# Reading an interface around a lone arginine: a binder tutorial

What does a small protein need in order to sit beside an exposed arginine that has acidic residues for neighbors? That arginine stands out at this site on the target, a carboxypeptidase regulatory-like domain-containing protein from Pirellulaceae. Valines, a methionine and several polar loops surround it.

The binder is a 91-residue minibinder. Every structure and binding effect described here is computed, not measured; the effects are plausible, but they remain predictions.

Target sequence: MNIRPKMSFVTTAGLLFVALVGCGHGPALPDDLPPLTSCKVDVVYKGVPVTEATVTLVPADGKWVGVGMTDQQGQAIIKTQGRYPGVPAGSYAVTVTKYDEQAEPPPTASTPEEDALLEQSAKRMPPRKALVPEKYLKAESSDLKITVTESAVEETLNLQDG

Starting binder: DDDEEFRLPYFTIRLRRSKKRTIEIELRIPPGDAIQVRAYLETPDGKLVRRPEMSVPAKKRKSKEKREAMRRLIDSAVELMDDVDRRLDRQ

Computed backbone of the complex, before any changes:
Amino acid sequence: MNIRPKMSFVTTAGLLFVALVGCGHGPALPDDLPPLTSCKVDVVYKGVPVTEATVTLVPADGKWVGVGMTDQQGQAIIKTQGRYPGVPAGSYAVTVTKYDEQAEPPPTASTPEEDALLEQSAKRMPPRKALVPEKYLKAESSDLKITVTESAVEETLNLQDG
Amino acid sequence: DDDEEFRLPYFTIRLRRSKKRTIEIELRIPPGDAIQVRAYLETPDGKLVRRPEMSVPAKKRKSKEKREAMRRLIDSAVELMDDVDRRLDRQ
């Protein structure tokens, strides 16, 4: 399964590790998790709430990432690592992703042999049509920012073309 | 200045979370780009329900920090899909 790694083979153990992550959902707080501030984000594009979009708050150090998905009113409740409500105080670059569900899904495997073949292709992420302006898809291109203090935050993101 | 030359382009993890839906997670770590996770929430017959994507910058990090960032992003994707799955069940 490996591409030629020595130390990146540390991620070789990651196959089992990652599978166990999916089963680990204990609420034990990480030792170094800072105090969290409640954070809600409303997403609007062309005057319309953007529903079922993924909102990601990326801190400069990349450590405590906040994530949430917008509901039918376009509101996302942000959770650190998707698990702990709120995010640490700080400044965040914000991404918003939403794709057309009718776009061709990535290939899936029905058997272990088929799965190994797909991994060899290196093309498991087919193009997807974004339903929000492309600049918001990555932290490097997004101009959306949220500053979180110790007080609960509710921020409206008005997405703009261009 | 770390072990970037041993990056895997992607790999896939399948997790059965309920009898109604399955979570599949793809991780991509291109050189010099973002660490990217794409999740798929599917019915047992393979119909896609949701396909969120998350990424964080993959700046030149020490390999220990990079592994931790990958772990955290995968954890976030799994937890987000669990939350979405629960929202769909409440409807």

The arginine is the target's Arg128. In the starting model, the binder's Glu53 forms a salt bridge with it, while the binder's Arg38 and Arg51 bring like charge close. Each mutant below is compared with the baseline, meaning the best design so far.

## E26M, M54H and R67M

Q: Glu26 and Met54 sit on strands of the binder, and Arg67 on its second long helix. What happens when they become Met, His and Met?

A: The mutant is predicted to destabilize the complex strongly, so the baseline stays. Met54 had lain against the target's Val67, Glu26 had only slight contact with Met125, and Arg67 had none that lasted. The model finds no reliable pose for the mutant, so its new contacts can't be read. One plausible factor is that histidine is more polar than methionine beside a valine.

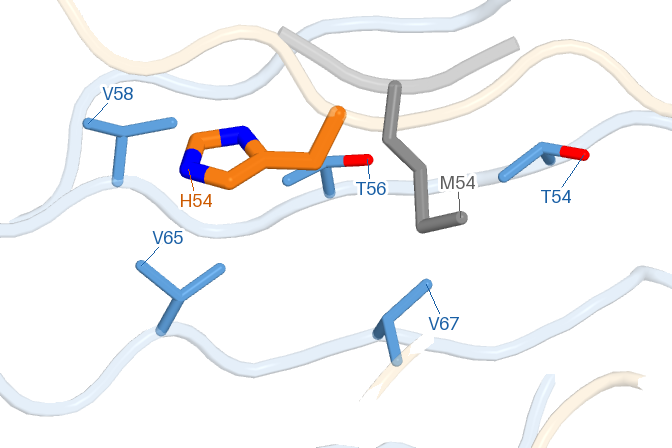
Close-up of M54H laid onto the earlier design's pose, with the old side chain gray, the new one orange and target residues, including Val58, Val65 and Val67, blue. In every panel, a dashed line is a polar contact in that particular model; only those that persist from model to model count as bonds in the text.

## P52F, R71F and S76H

Q: Here strand residue Pro52 and helix residue Arg71 both become Phe, and Ser76, also on the helix, becomes His. Does the larger surface help?

A: It ranks worse by the model, and the baseline is unchanged. Pro52 had rested on the target's Met69 and Ser76 on Gln81, while Arg71 had no steady partner. No trustworthy pose replaces these contacts. Phenylalanine may simply be too bulky at position 52, though the trio can't be separated.

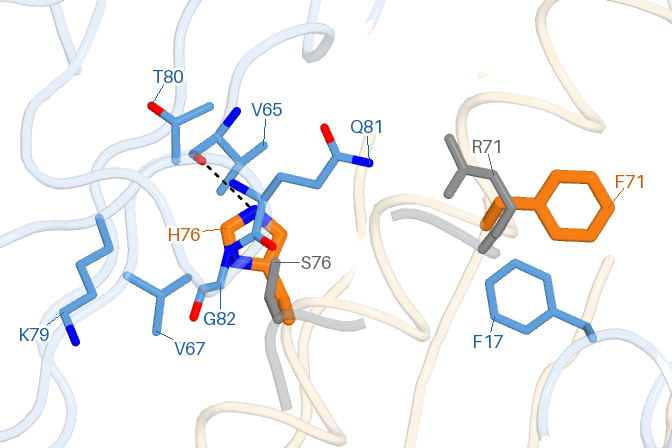
Close-up of S76H and R71F near the target's Val65, Val67 and Gln81.

## R51K, R61E and L80F

Q: One substitution keeps its charge (Arg51 to Lys, on a strand), one reverses it (Arg61 to Glu, in a loop), and one enlarges an apolar side chain (Leu80 to Phe, on the helix). What is the sum?

A: By the model, this mutant is far less likely to bind, and it is set aside. Arg51's side chain had bonded to the backbone of the target's Asp100 and Ala103, Arg61's to the backbone of Asp61, and Leu80 had covered Gly68 and Met69. The mutant's placement is too uncertain to show what survives. Glu61 would put negative charge near the target's Asp61, a possible cost.

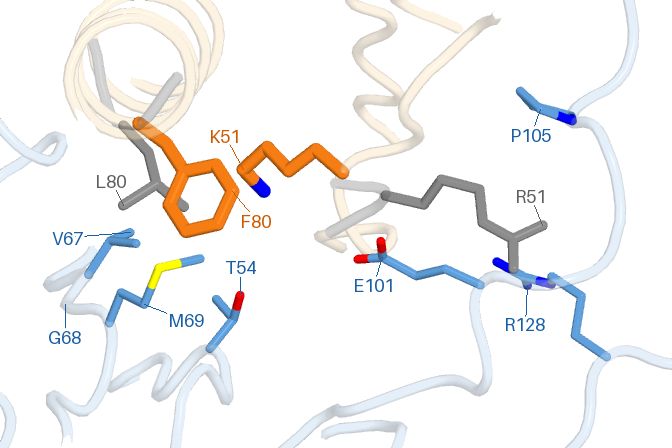
Close-up of R51K and L80F near the target's Gly68, Met69, Glu101 and Arg128.

## D3E, Q36M and R50E

Q: Asp3 on the first helix gains a little length as Glu, Gln36 on a strand becomes Met, and Arg50 on another strand becomes Glu. Which way does the complex go?

A: The combination is predicted to be deleterious, and the baseline holds. Arg50 had made salt bridges with the target's Glu52 and Glu101; Asp3 had touched Met7, and Gln36 nothing steady. The mutant has no dependable pose. The likeliest inference is charge repulsion, since Glu50 would face two glutamates.

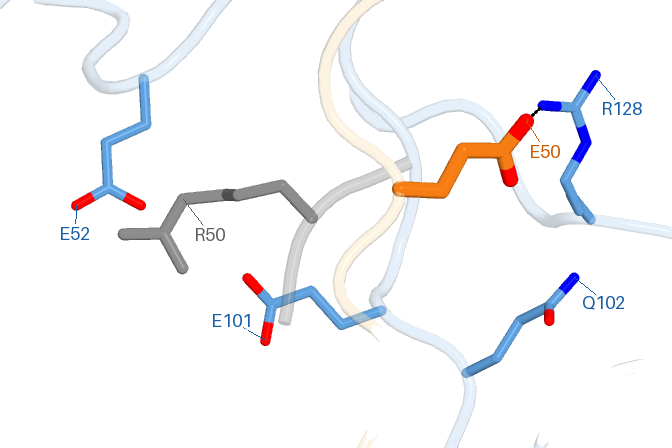
Close-up of R50E near the target's Glu52, Glu101 and Arg128.

## F11M, R51E and V56I

Q: Arg51 is changed again, this time to Glu, alongside two apolar swaps on strands, Phe11 to Met and Val56 to Ile. How does the mutant fare?

A: Predicted binding drops sharply, and nothing is carried forward. Arg51 had held the backbone of the target's Asp100 and Ala103 while also lying against Arg128. Val56 had touched Val58, and Phe11 had no steady contact. Again the model commits to no pose. A negative residue 51 may be repelled by nearby Asp100 and Glu101, but the other two swaps could contribute.

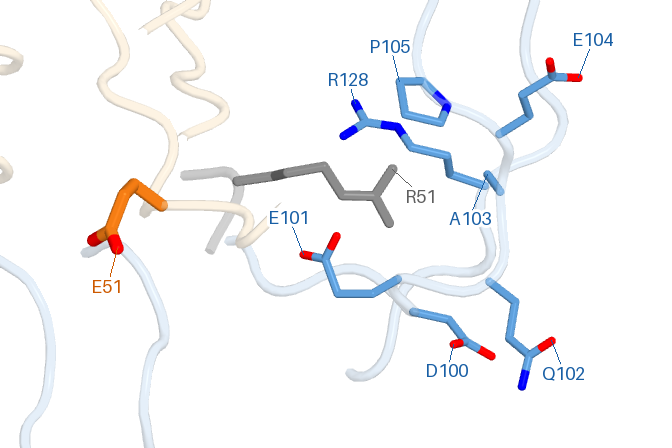
Close-up of R51E near the target's Asp100, Glu101, Ala103 and Arg128.

## Y10E, E26L and S55Y

Q: On three strands, Tyr10 becomes Glu, Glu26 becomes Leu, and small Ser55 becomes Tyr. Is there room?

A: The model ranks the mutant far worse than the baseline, which stays in place. Ser55 had made only slight contact with the target's Thr56, Val58, Leu137 and Lys138, Glu26 had grazed Met125, and Tyr10 had no steady partner. With no credible pose, the new contacts are unknown. Tyrosine is much larger than serine, so crowding at position 55 is a reasonable guess.

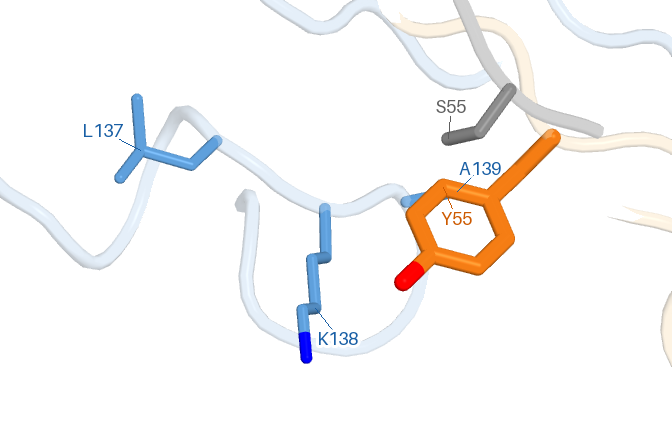
Close-up of S55Y near the target's Leu137, Lys138 and Ala139.

## R7F, L48I and P52A

Q: Arg7 on the first helix becomes Phe, Leu48 in a loop becomes Ile, and strand residue 52 changes from Pro to Ala. What does this do?

A: The mutant is predicted to stabilize the complex by a large margin, so all three substitutions enter the baseline. Ala52 now touches the target's Thr54, where Pro52 had touched Met69. Ile48 loses Leu48's contact with Pro105, and residue 7 has no steady contact before or after. The pose shifts, Arg51 gives up a backbone hydrogen bond to Arg128, and Arg72 moves away from the like charge of Lys63. These contacts don't account for so large a gain, and no single substitution can claim it.

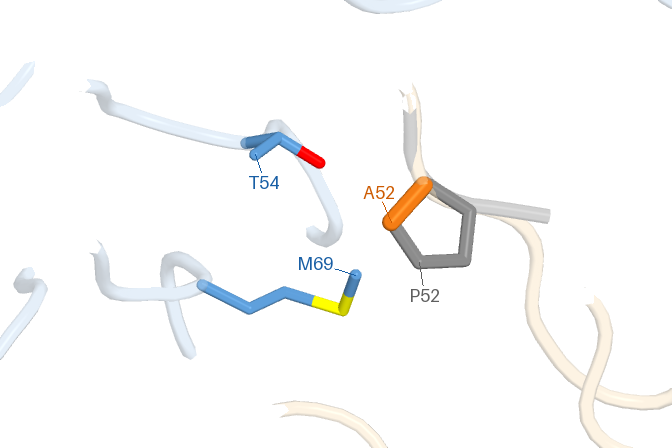
Close-up of P52A, with the old binder laid onto the new pose, near the target's Thr54 and Met69.

## K19W, V56F and L80D

Q: Against the new baseline, loop residue Lys19 becomes Trp, strand residue Val56 becomes Phe, and helix residue Leu80 becomes Asp. Better or worse?

A: Far worse, in the model's ranking, and the baseline is kept. Val56 had nestled against the target's Val58 and Val65, and Leu80 against Gly68 and Met69; Lys19 had touched nothing steadily. The mutant's pose can't be trusted. A charged aspartate in Leu80's apolar surroundings is a likely burden, though not an isolated one.

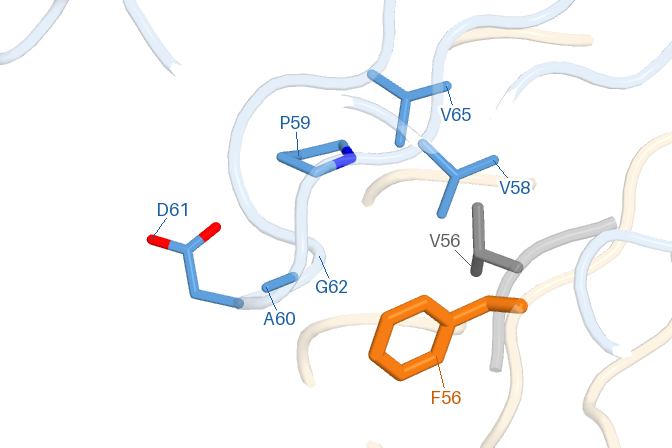
Close-up of V56F near the target's Val58, Pro59 and Val65.

## A34R, S76L and E79N

Q: Ala34 on a strand becomes Arg, while on the helix Ser76 becomes Leu and Glu79 becomes Asn. What does this mix of charge, grease and polarity do?

A: This mutant ranks better by the model, and its three substitutions join the baseline. Arg34, where alanine had no contact, forms a salt bridge with the target's Glu140 despite like-charged Lys138 nearby. Leu76 keeps Ser76's contact with Gln81 and adds Val65 and Val67. Asn79 loses Glu79's salt bridge with Arg83, but its side chain bonds to the backbone of Gln81. As the pose shifts, Arg50 reaches Met69, Leu80 reaches Val67, and Arg72 gains a backbone hydrogen bond to Gln81, while Met54 leaves Val67. Leucine beside two valines is a sensible apolar match, but the gain belongs to the set.

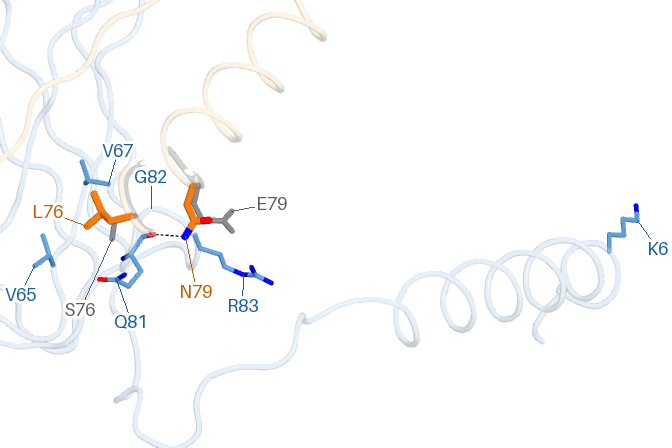
Close-up of E79N and S76L near the target's Val65, Val67, Gln81 and Arg83.

## R34A, R51S and L76S

Q: Two positions go back to their starting residues, Arg34 to Ala and Leu76 to Ser, and Arg51 becomes Ser. How much is lost?

A: The change is predicted to be neutral, and the baseline stays. Ala34 has no steady contact, so the salt bridge with the target's Glu140 is gone, and Ser76 touches only Gln81. Ser51 still hydrogen-bonds to Glu101, as Arg51 did through that residue's backbone. Elsewhere Met54 returns to Val67, while Arg72's backbone bond to Gln81 and Leu80's contact with Val67 disappear. The contacts don't explain the balance; offsetting effects are possible.

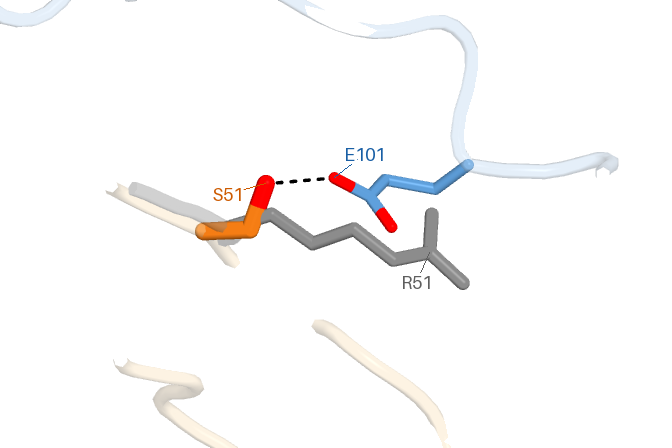
Close-up of R51S, with the old binder laid onto the new pose, near the target's Glu101.

## D1A, G32A and E53L

Q: Asp1 and Gly32, both in loops, become Ala, and strand residue Glu53 becomes Leu. Can an apolar residue stand in for the acid?

A: The mutant is less likely to bind, by the model, and is not adopted. Glu53 had made a salt bridge with the target's Arg128, a hydrogen bond to Tyr99 and a backbone hydrogen bond to Thr97; Leu53 touches Lys138 instead. Asp1 had no steady contact, and Gly32 loses a faint one with Glu140. The shifted pose gains a salt bridge from Glu4 to Lys138, with Tyr40 and Ile48 now against Met125, while Arg34 leaves Lys138 and Arg38 leaves Arg128. Losing the negative charge opposite Arg128 is a probable cause.

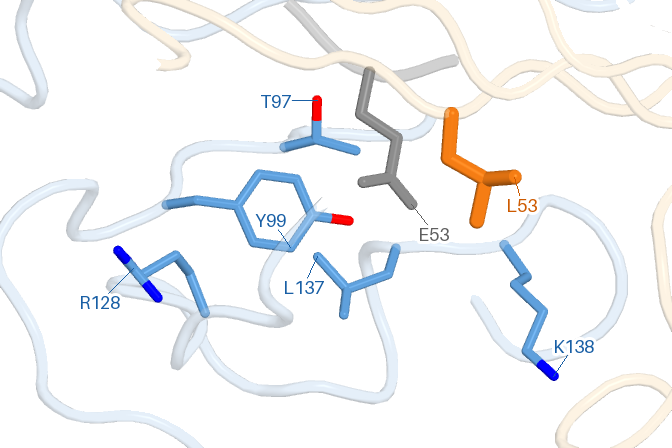
Close-up of E53L near the target's Thr97, Tyr99, Arg128 and Lys138.

## D2P, E5T and R38K

Q: Asp2 and Glu5 on the first helix become Pro and Thr, and strand residue Arg38 becomes Lys. Does this disturb the complex?

A: Hardly: the mutant ranks about level with the baseline in the model, which is retained. Residues 2 and 5 have no steady contact before or after. Lys38 stays near the like charge of the target's Arg128 but no longer lies against it, and Glu53 loses its hydrogen bond to Tyr99. Lysine keeps arginine's charge, which may be why so little changes.

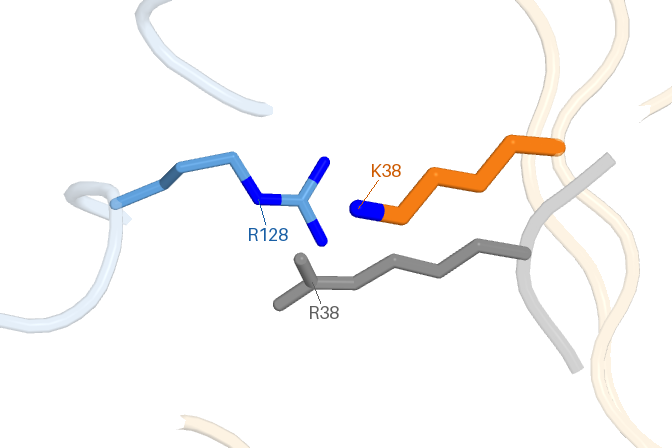
Close-up of R38K near the target's Arg128.

## R34Y, R72Q and L80K

Q: Arg34 on its strand becomes Tyr, and on the helix Arg72 becomes Gln and Leu80 becomes Lys. What follows?

A: A large predicted loss of stability follows, and the baseline stands. Arg34 had paired with the target's Glu140, Arg72's side chain had bonded to the backbone of Lys63, and Leu80 had covered Val67 and Gly68. The model can't place the mutant with any assurance. Lysine's charge is a poor match for Leu80's apolar setting, one likely factor among three.

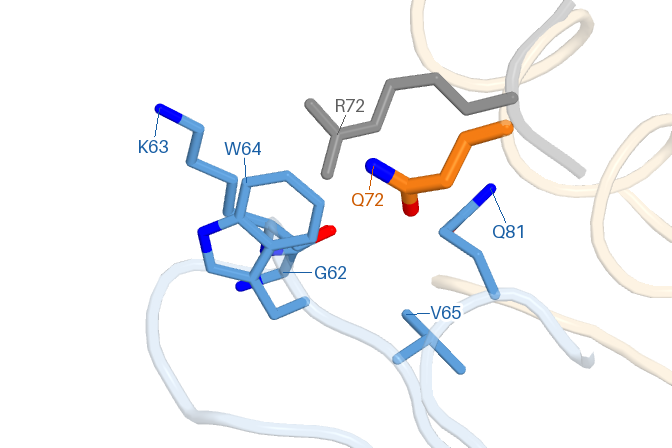
Close-up of R72Q, with the variant laid onto the earlier design's pose, near the target's Lys63, Trp64 and Gln81.

## A52H, D75S and L76Y

Q: Ala52 on the strand becomes His, and on the helix Asp75 becomes Ser and Leu76 becomes Tyr. Do larger side chains find a place?

A: The mutant is predicted to be deleterious, and the baseline is not replaced. Tyr76 keeps Leu76's contacts with the target's Val65, Val67 and Gln81, and residue 75 still only grazes Gln81. His52 has just slight contact with Thr54 and Thr56, where Ala52 had sat firmly on Thr54, and the binder adopts a different pose. Histidine's extra size at position 52 may be what doesn't fit.

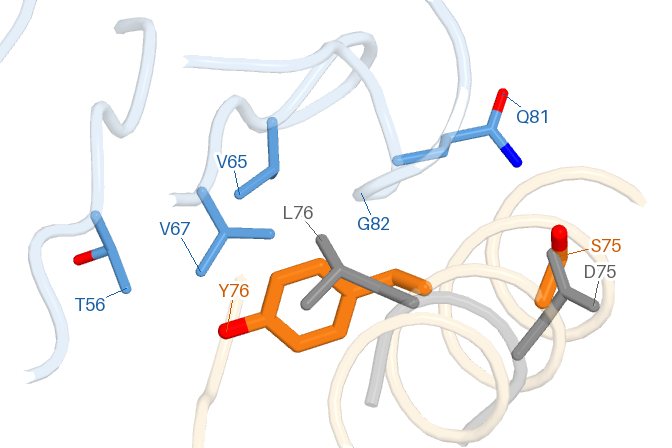
Close-up of L76Y and D75S near the target's Val65, Val67 and Gln81.

## R34K, E53M and R72E

Q: Arg34 becomes Lys and Glu53 becomes Met, both on strands, while Arg72 on the helix becomes Glu. How does the model judge it?

A: It predicts a much weaker complex, so the baseline remains. Lys34 stays near the target's Lys138 without the salt bridge to Glu140. Met53 keeps the backbone bond to Thr97 and touches Tyr99, but loses the salt bridge with Arg128. Glu72 has no steady contact, Pro57 leaves Ala139, and Leu76 leaves Val65; Asp83's new contact with Lys79 is the one gain. Losing two opposite-charge pairs at once probably hurts.

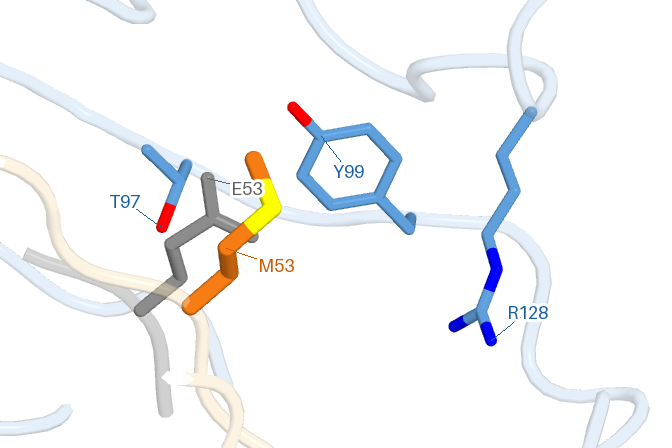
Close-up of E53M near the target's Thr97, Tyr99 and Arg128.

## E5N, E53S and L76W

Q: Glu5 on the first helix becomes Asn, Glu53 becomes Ser, and Leu76 becomes Trp. Is a big aromatic useful on the helix?

A: Not in this company: the mutant ranks far worse by the model and is dropped. Trp76 touches only the target's Val67, losing Val65 and Gln81. Ser53 has no steady contact at all, residue 5 never had one, and the overall pose is different. The missing negative charge at position 53 is a likely contributor, but tryptophan's share can't be separated.

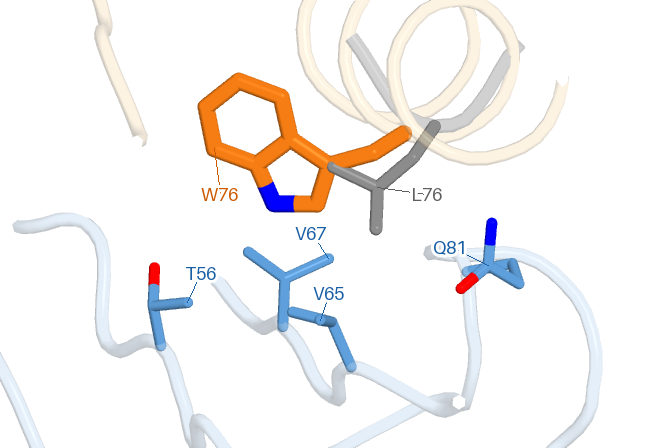
Close-up of L76W, with the old binder laid onto the new pose, near the target's Val65, Val67 and Gln81.

## E53M, L76N and N79S

Q: Glu53 becomes Met, and the helix takes two small polar residues, Asn for Leu76 and Ser for Asn79. Can new hydrogen bonds compensate?

A: The complex is predicted to be strongly destabilized, and the baseline is unchanged. Asn76 keeps the target's Val67 and Gln81 and bonds to the backbone of Gly82, but loses Val65. Ser79 touches Gly82 and bonds to Arg83, giving up the backbone of Gln81. Met53 again lacks the salt bridge with Arg128. Met54 regains Val67, while Arg38 leaves Arg128 and Arg50 leaves Met69. The lost charge pair at position 53 may outweigh the new bonds.

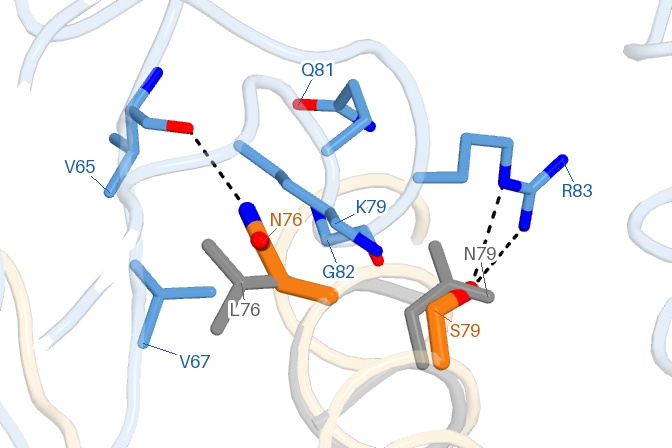
Close-up of L76N and N79S, with the old binder laid onto the new pose, near the target's Val65, Val67, Gln81 and Arg83.

## The design that remains

The best design is the starting binder plus R7F, L48I, P52A, A34R, S76L and E79N. It ranks far better than the start, by the model, with a confidently predicted interface.

Final binder: DDDEEFFLPYFTIRLRRSKKRTIEIELRIPPGDRIQVRAYLETPDGKIVRRAEMSVPAKKRKSKEKREAMRRLIDLAVNLMDDVDRRLDRQ

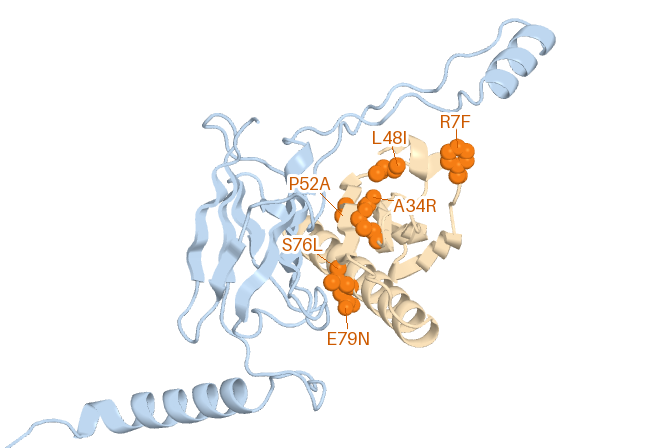
The whole final complex, with the target pale blue, the binder pale orange and the side chains that differ from the start shown as orange spheres.

## What this target wants from a binder

The predictions favor an acid at binder position 53, facing the target's Arg128. Leu, Met and Ser there all appear in lower-ranked mutants, always with other substitutions. The hydrogen bond to Tyr99 looks less critical, since it vanishes in one neutral mutant.

Position 50 suits a positive side chain opposite Glu52, and reversing its charge goes with a worse rank. Position 51 is less clear: Lys and Glu come with large predicted losses, yet Ser appears in a neutral trio.

On the helix, leucine at position 80 is favored beside Val67 and Gly68; Phe, Asp and Lys all accompany steep losses. Arg72 is worth keeping, as both Gln and Glu coincide with poor results. Leucine at 76 fits the valines, but serine there belongs to a neutral mutant, while His, Asn, Tyr and Trp belong to worse ones. Arg34 carries the same doubt: alanine can be tolerated, but Tyr and Lys come with large losses.

Along the strand, the predictions favor small alanine at 52 over Phe or His, and valine at 56 over Ile or Phe. What to avoid, then, is bulk at tight strand positions, charge in the apolar patch, and loss of the acid facing Arg128. Because substitutions were always grouped, these are leads for single-substitution tests, not settled rules.